# Shaping an antibody Fv against PhnG

A glutamate projects from a helix in the middle of this site on PhnG, a protein of the bacterial phosphonate C-P lyase system. Around it lie charged neighbors, a patch of leucines and alanines, and a short strand.

Target sequence: MQAHELLDILTRSPADAVKRFAEDLLPRLEPVEVLRNRTGLAMLPFRETAQESSFYLGEILLAEAHVRVARVEGYAACLGRDLEQALALALIDAAHRAGIAGPAIADFARTQAADLAETDEALMRAVGQTRVDLETF

Starting Fv: VH: QVQLVQSGAEVKKPGASVKVSCKAFGYISVVNYLHWVRQAPGQGLEWVGWINLVNGDTNYAQKFQGRVTMTRDTSISTAYMELSRLRSDDTAVYYCARQGLFHHALHIWGQGTMVTVSS VL: DIQMTQSPSSVSASVGDRVTIACRASESISDNLNWYQQRPGKAPQLLIYAANYLHSGVPSRFSGSGSGTDFTLTINSLQPEDFATYYCQQASKLPWTFGGGTKLEIK

The two are predicted to dock like this:
């Protein structure tokens, strides 16, 4: 499983589930170096194609984390202010890249992917039953 | 494996101060809270406060505010709790305990330090 | 402060028995409830965090349940090493507070 595929699944997963899994990994990851764990604002760019100009629609609050485990760096960001979620994701990312706990990470990711697929199917059923008018930009 | 080793038992007179140490072995460098919890003989557990081992921030139970000081020395992986103006009802075993990184539970405990306050 | 009430204060039981210990919070603590075991002369040890998650290395005969104000620790098929004092603890609001303890004694 590629690193970006793992994080695509886990950033969509419940924060508490990701945190519990990261806590269970910690004894195998220690020592851990936290290089950065902070909130920040990211600009939401929009490209106006007629003149190929860019402008910003607004700002998005992110929590980010940057860690090092066994000389391997991990990084994650998630929407909102949950510094622990970002840190948990970054630790799992570093573990995956370092080849630590590979089978456990693969099992966790597979379970989360299945749960997300089930949630997506439930959402599509709700959308199919209810017409929703959305104004998009 | 992470272990917390505390300083030895102390006998003090009322009005004195005591400083208990808690040394960590195999510790991680992430943001971590070290808590202090006490237990009077034959009694239950009572939370004293915590210290953030990374930045030194503290939070004390109101009962101990003004009498307790928690510090750390990161160069030797050691935390300290000092309790001043001791009274006989401060007689207890004092534990240091580490919170989990992602949960609010105390998963690693020191062996405890008996502090006896007698006149 | 959030008061934590444990019942019973003591239980006599035999090896192989099933024991249930109750813990009630004076206000809702959601699932922020931990269980500890303390053997005589030893420091407490974490059993369960967040109401129902077993701490690493804890035998599966231990389980926790509940949310809000009412919580339960269950020990299935007691073993000799389970005779100890058990404490609940809320982690919802500072100061953290503990229940009064339940002493589990061999019959």
């Amino acid at each position: 499983m590629q690193a970006h595929e793992l994080l695509d699944i886990l950033t969509r997963s419940p924060a508490d589930a990701v945190k519990r899994f990261a806590e269970d990994l910690l004894p195998r990851l220690e020592p851990v170096e936290v290089l950065r764990n902070r909130t920040g604002l990211a600009m939401l760019p929009f490209r106006e194609t007629a003149q190929e100009s860019s402008f910003y629609l607004g700002e998005i609050l992110l929590a980010e984390a940057h860690v090092r485990v066994a000389r391997v760096e991990g990084y994650a960001a998630c929407l909102g202010r949950d510094l622990e979620q970002a840190l948990a994701l970054a630790l799992i990312d570093a573990a995956h890249r370092a080849g630590i706990a590979g089978p456990a990470i693969a099992d966790f990711a597979r379970t989360q992917a299945a749960d997300l697929a089930e949630t997506d199917e439930a959402l599509m059923r709700a959308v199919g039953q209810t017409r929703v008018d959305l104004e998009t930009f | 494996q992470v272990q917390l080793v505390q300083s030895g038992a102390e006998v003090k007179k009322p009005g004195a101060s005591v400083k208990v140490s808690c040394k960590a072995f195999g510790y991680i460098s992430v943001v971590n809270y070290l808590h202090w919890v006490r237990q009077a003989p034959g009694q239950g557990l009572e939370w004293v406060g915590w210290i953030n081992l990374v930045n030194g921030d503290t939070n004390y139970a109101q009962k101990f505010q003004g009498r307790v000081t928690m510090t750390r020395d990161t160069s030797i992986s050691t935390a300290y709790m000092e309790l001043s103006r001791l009274r006989s009802d401060d007689t207890a075993v004092y534990y240091c305990a580490r919170q989990g990184l992602f949960h609010h539970a105390l998963h690693i405990w020191g062996q405890g330090t008996m502090v006896t306050v007698s006149s | 402060d959030i008061q934590m009430t444990q019942s019973p204060s003591s239980v006599s039981a035999s090896v192989g028995d099933r024991v249930t210990i109750a813990c009630r919070a004076s206000e809702s603590i959601s699932d922020n409830l931990n269980w500890y075991q303390q053997r005589p002369g030893k420091a407490p040890q974490l059993l369960i965090y967040a109401a129902n998650y077993l701490h690493s290395g804890v035998p599966s005969r231990f389980s926790g349940s509940g949310s809000g104000t009412d919580f339960t620790l269950t020990i299935n098929s007691l073993q000799p090493e389970d005779f100890a004092t058990y404490y609940c603890q809320q982690a919802s609001k500072l100061p953290w507070t503990f229940g009064g303890g339940t002493k589990l004694e061999i019959k």

All complexes here were modeled, and the binding outcomes are predictions drawn from them, not measurements. H: and L: mark the binder's heavy and light chains, target residues carry no prefix, and numbering runs sequentially along each chain.

In the starting model, the backbone of CDR-H3 hydrogen-bonded to that glutamate, E23, through H:L101 and H:F102. The H:F102 side chain lay among K19, A22, E23, E84, L87, A88 and L91. H:R98 paired with E30, CDR-H1 met the strand at V32 and V34, and L:Y49 and L:Y53 rested against R20. A script chose each trial's substitutions and applied them to the baseline, the best design up to that point.

## 1. H:G100A and L:Y53F

Carrying H:G100A and L:Y53F, the binder formed a predicted interaction that roughly matched the baseline's. In CDR-L2, removing the tyrosine hydroxyl cost a hydrogen bond to R20, although the ring stayed against it and H:H103 gained contact there. In CDR-H3, alanine only grazed E23, as glycine had. The pair was set aside.

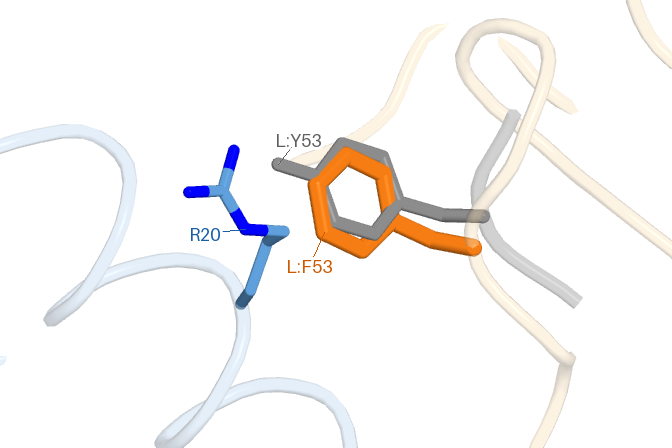
L:Y53F beside R20, with the old side chain gray, the new one orange and the target residue blue. Only one of the repeated predictions is pictured each time, with dashes for its possible hydrogen bonds; a bond that most other predictions lack is treated as absent in the text.

## 2. H:H103F and H:H107K

H:H103F with H:H107K was predicted to favor complex formation. Both sit in CDR-H3. Phenylalanine leaned on E23 as histidine had, while lysine turned a glancing contact with E23 into packing and a salt bridge. Lysine is longer and more reliably charged than histidine, which plausibly suited the carboxylate, but neither substitution was tested alone. Both entered the baseline.

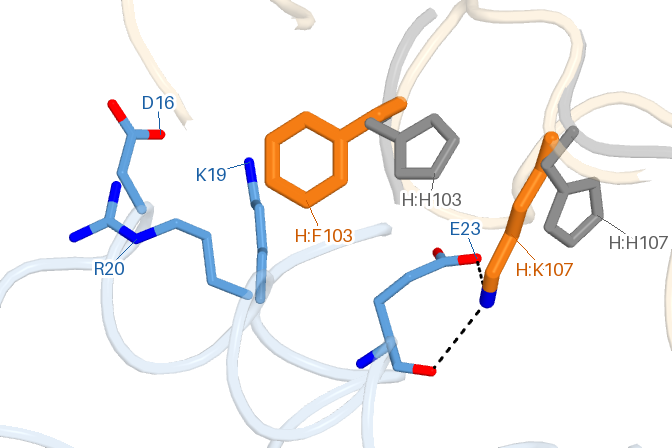
H:H103F and H:H107K with target residues D16, K19, R20 and E23.

## 3. H:Y27F and H:K107E

Against the baseline, the variant with H:Y27F and H:K107E lost heavily on predicted affinity and was dropped. It could not be placed reliably on the target. H:Y27 in CDR-H1 had only brushed E30, so the likelier cause was the charge reversal, which replaced E23's salt-bridge partner with another acid.

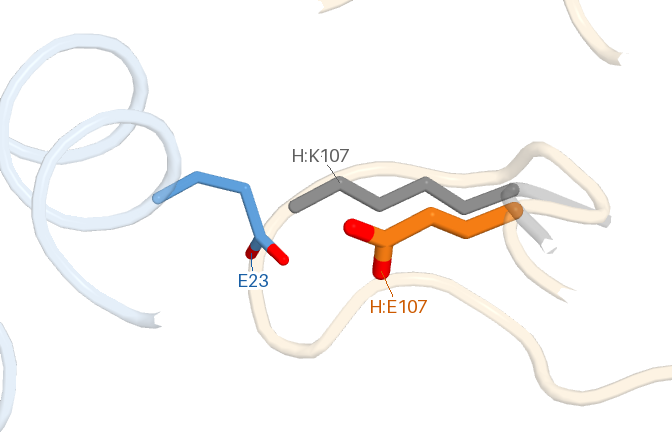
H:K107E shown with target residue E23.

## 4. H:I28L and H:F102T

Modeled together, H:I28L and H:F102T appeared to impair binding severely, and were discarded. No trustworthy arrangement of the complex emerged. H:I28 in CDR-H1 had scarcely reached E30, whereas H:F102 had nestled between helices against A22, L87, A88 and L91. A small, polar threonine probably could not fill that space.

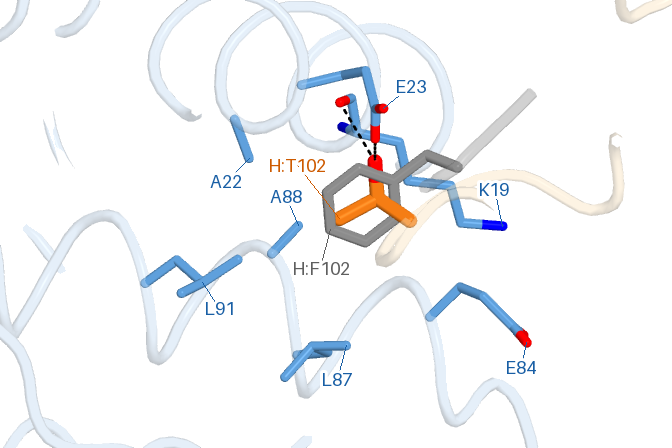
H:F102T with target residues including A22, E23, L87, A88 and L91.

## 5. H:G100A

Once H:G100A was introduced alone, the binder was predicted to bind more tightly, and the substitution was kept. Contact with E23 remained marginal and did not explain the gain; alanine may have stiffened CDR-H3. The tie in trial 1 could reflect either the accompanying L:Y53F or the earlier loop sequence.

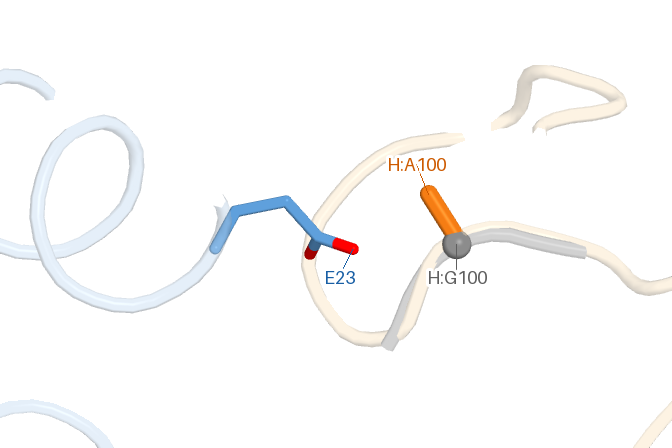
H:G100A next to target residue E23.

## 6. H:N55S

With H:N55S, the computed interaction was about as strong as the baseline's. Neither asparagine nor serine at this CDR-H2 position made lasting contact with the target, so exchanging these small polar residues presumably mattered little. Asparagine stayed.

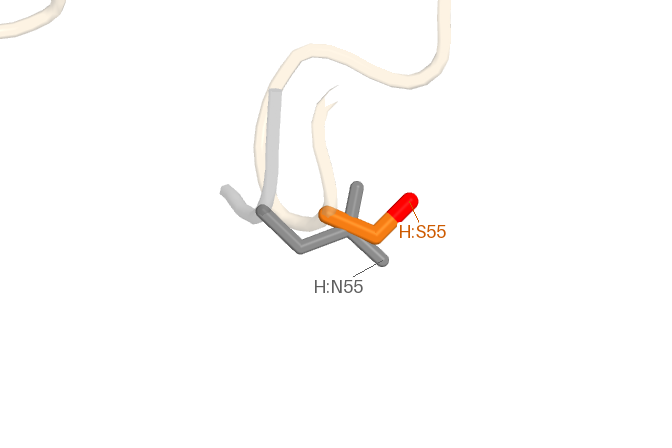
H:N55S, with no target residue near enough to draw.

## 7. L:A91G and L:K93R

L:A91G with L:K93R was predicted to leave complex formation essentially unaffected. Neither CDR-L3 position engaged the target steadily, before or after. Elsewhere, H:S29 gained hydrogen bonds to E30, L:Y53 lost its bond to R20, and L:D31 approached the like-charged D16. These shifts may have canceled out, and the baseline stood.

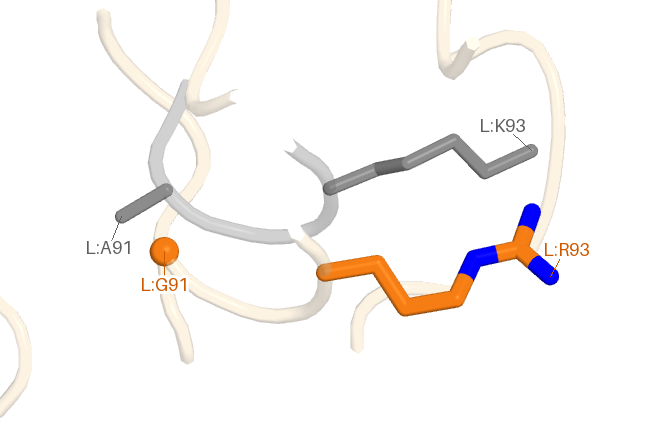
L:A91G and L:K93R, with no target residue within drawing range.

## 8. H:G26K and H:V31G

The variant with H:G26K and H:V31G won on predicted affinity and became the baseline. In CDR-H1, lysine lay against E30, which glycine had hardly reached; its charge should suit that acid, although no salt bridge appeared. Neither H:V31 nor H:G31 held a target contact, and H:S29 moved its hydrogen bond from the backbone of V32 to that of V34. New packing or a more pliable loop could have been responsible.

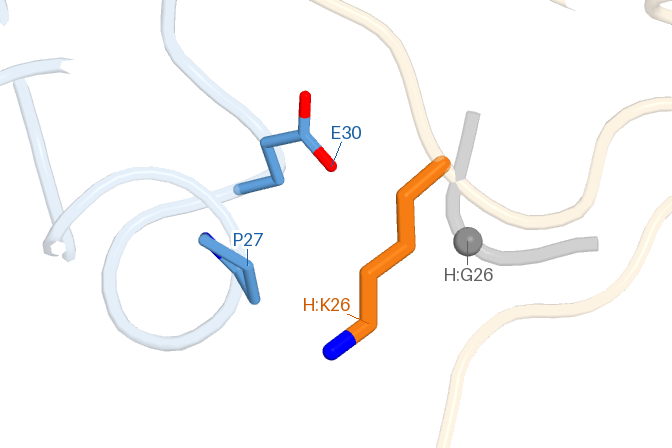
H:G26K with target residues P27 and E30.

## 9. H:S29W and H:F102E

In the model, H:S29W with H:F102E appeared to weaken binding drastically, and neither was kept. The binder had no dependable placement. Tryptophan put bulk where serine had bonded to the V34 backbone, and glutamate put a charge at a largely nonpolar pocket flanked by E23 and E84. Either could have been enough.

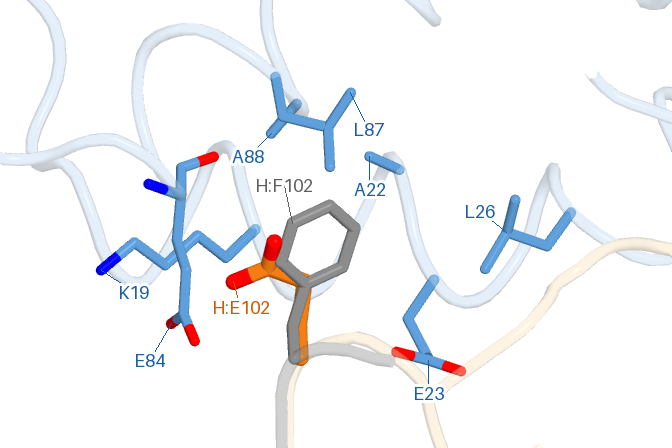
H:F102E laid onto the earlier design's pose, with target residues including E23, L26, E84 and L87.

## 10. H:I28F and L:S56K

With H:I28F and L:S56K in place, the binder was expected to bind much as before. Phenylalanine gave up the contact isoleucine had by now made with V32, and H:S29 lost its bond to V34. In CDR-L2, lysine packed against the acidic D24, which serine had only skimmed, perhaps compensating. Neither was carried forward.

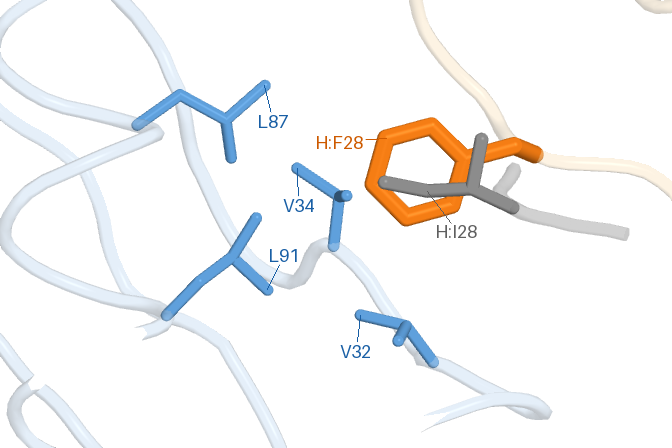
H:I28F with target residues V32, V34, L87 and L91.

## 11. H:S29T and H:F103R

Carrying H:S29T and H:F103R, the binder formed a far weaker predicted interaction, and the pair was rejected. Threonine lost serine's bond to V34 and merely grazed V32. Arginine traded phenylalanine's packing, by then spanning K19, R20 and E23, for a salt bridge to D16 that brought it close to the positive R20. H:K26 and H:R98 also let go of E30. Repulsion, crowding by threonine's methyl, or both may have unsettled the interface.

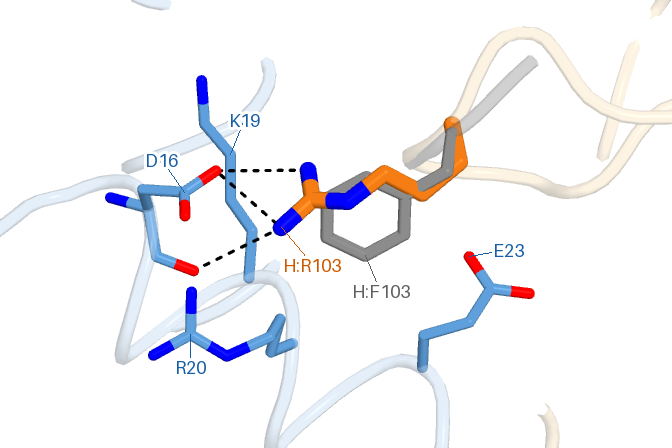
H:F103R with target residues D16, K19, R20 and E23.

## 12. H:N32L and H:L34I

H:N32L with H:L34I was computed to favor complex formation, and both joined the baseline. Neither CDR-H1 position touched the target consistently in either form, but H:S29 gained a backbone-to-backbone hydrogen bond with V32. The effect was probably indirect, with altered internal packing settling the loop against the target's strand.

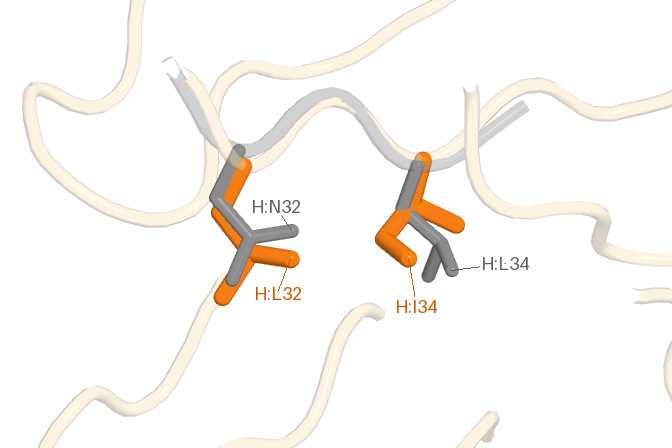
H:N32L and H:L34I, with no target residue close enough to show.

## 13. H:F102Y and L:S56P

Against the baseline, the variant with H:F102Y and L:S56P lost badly on modeled affinity and was abandoned. Tyrosine lay against K19, R20 and E23, away from phenylalanine's nonpolar partners. The binder shifted, and H:Y27 and H:I28 lost their hold on the strand. Proline removed only a faint contact with D24, so the cost of burying a hydroxyl seemed the better explanation, though a backbone effect of proline remained possible.

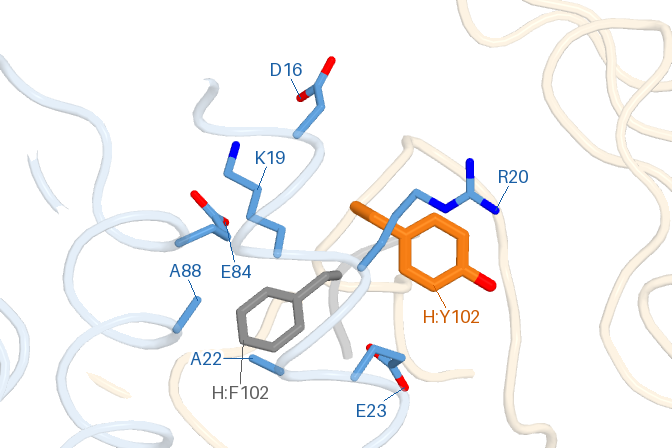
H:F102Y with target residues including K19, R20, A22, E23 and A88.

## 14. H:F103Q and L:H55Q

When modeled, H:F103Q with L:H55Q appeared to leave binding about the same, so the baseline held. H:Q103 retained packing against E23 but not K19 or R20, while the CDR-L2 position had no persistent contact either way. An aromatic ring at H:103 therefore seemed dispensable.

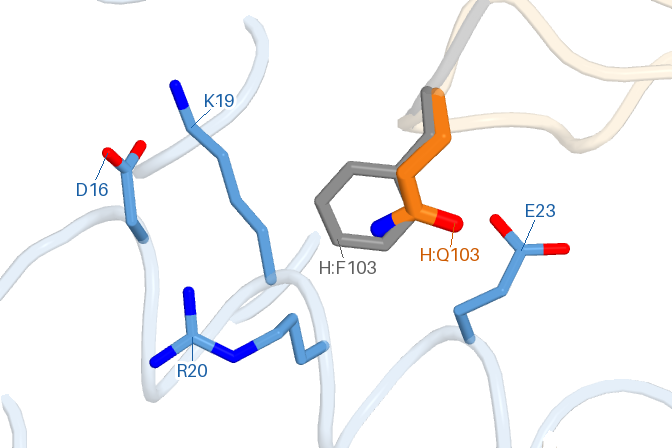
H:F103Q alongside target residues D16, K19, R20 and E23.

## 15. H:F102L and H:K107S

Once H:F102L and H:K107S were introduced, the binder was predicted to bind much more loosely. Leucine reached only K19 and E23, and serine lost all of lysine's grip on E23. The binder moved, shedding CDR-H1 contacts, although H:Y27 came to rest on E30. An underfilled pocket and a missing salt bridge may both have contributed. Neither substitution was retained.

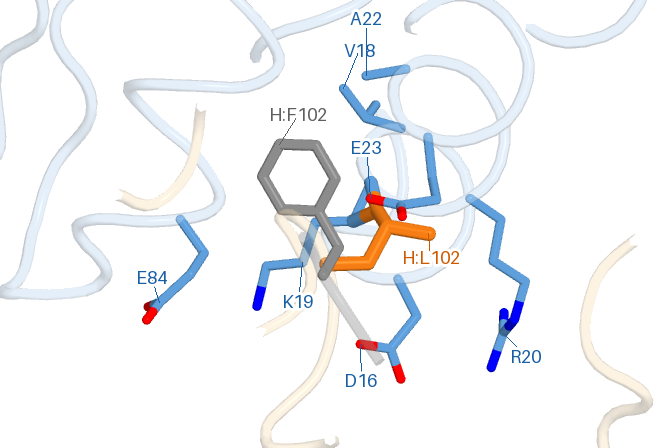
H:F102L with target residues including K19, A22, E23 and E84.

## 16. H:N52D and L:N32D

Bearing H:N52D and L:N32D, the binder had a computed interaction on a par with the baseline's. These CDR-H2 and CDR-L1 positions made no stable target contact as amides or acids, so the added charges were probably too remote to matter. Both asparagines stayed.

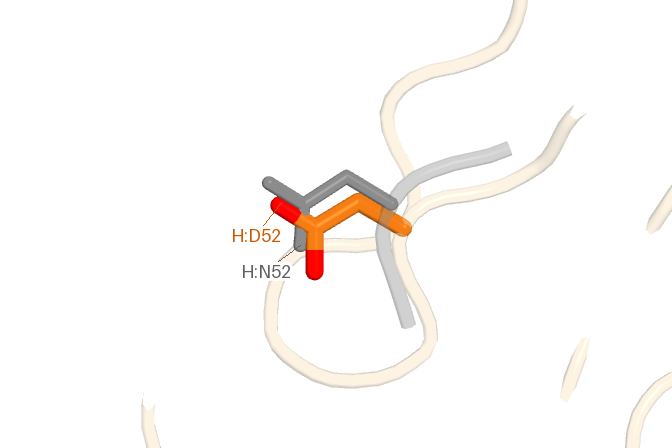
H:N52D, with no target residue near enough to include.

## The resulting design and what the site favors

The best design came from trial 12 and was predicted to bind far better than the start. It carried H:G26K, H:V31G, H:N32L, H:L34I, H:G100A, H:H103F and H:H107K, with the light chain unchanged.

Final Fv: VH: QVQLVQSGAEVKKPGASVKVSCKAFKYISVGLYIHWVRQAPGQGLEWVGWINLVNGDTNYAQKFQGRVTMTRDTSISTAYMELSRLRSDDTAVYYCARQALFFHALKIWGQGTMVTVSS VL: DIQMTQSPSSVSASVGDRVTIACRASESISDNLNWYQQRPGKAPQLLIYAANYLHSGVPSRFSGSGSGTDFTLTINSLQPEDFATYYCQQASKLPWTFGGGTKLEIK

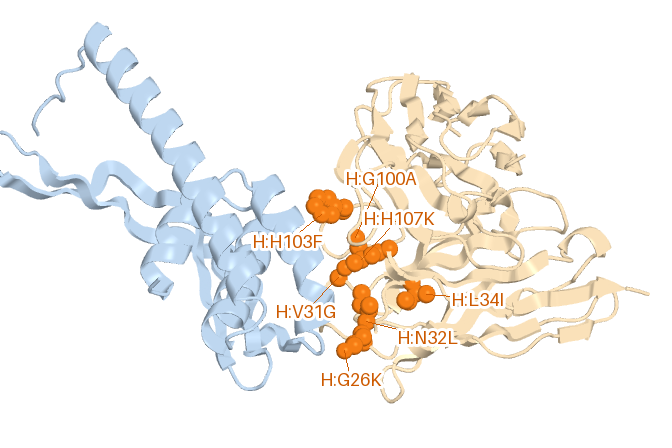
The whole final complex, with the target pale blue, the binder pale orange and side chains that differ from the start as orange spheres.

Above all, the predictions favored phenylalanine at H:102, seated against A22, L87, A88 and L91. Every variant with a smaller, charged or hydroxyl-bearing replacement fared far worse, although each carried a second substitution. Around E23, they favored CDR-H3 backbone hydrogen bonds, lysine at H:107 and alanine over glycine at H:100. H:103 accommodated neutral phenylalanine or glutamine.

At the other end of the site, the favored design met E30 with the basic H:K26 and H:R98. CDR-H1 lay along the V32 to V34 strand, with hydrogen bonds from H:Y27 and the small H:S29, and aliphatic packing from H:I28 and H:V30. The light chain supplied tyrosines against R20.

With the same caution about paired substitutions, the predictions argued against replacing H:F102, putting an acidic or short side chain at H:107, enlarging H:S29, or placing arginine at H:103 beside R20.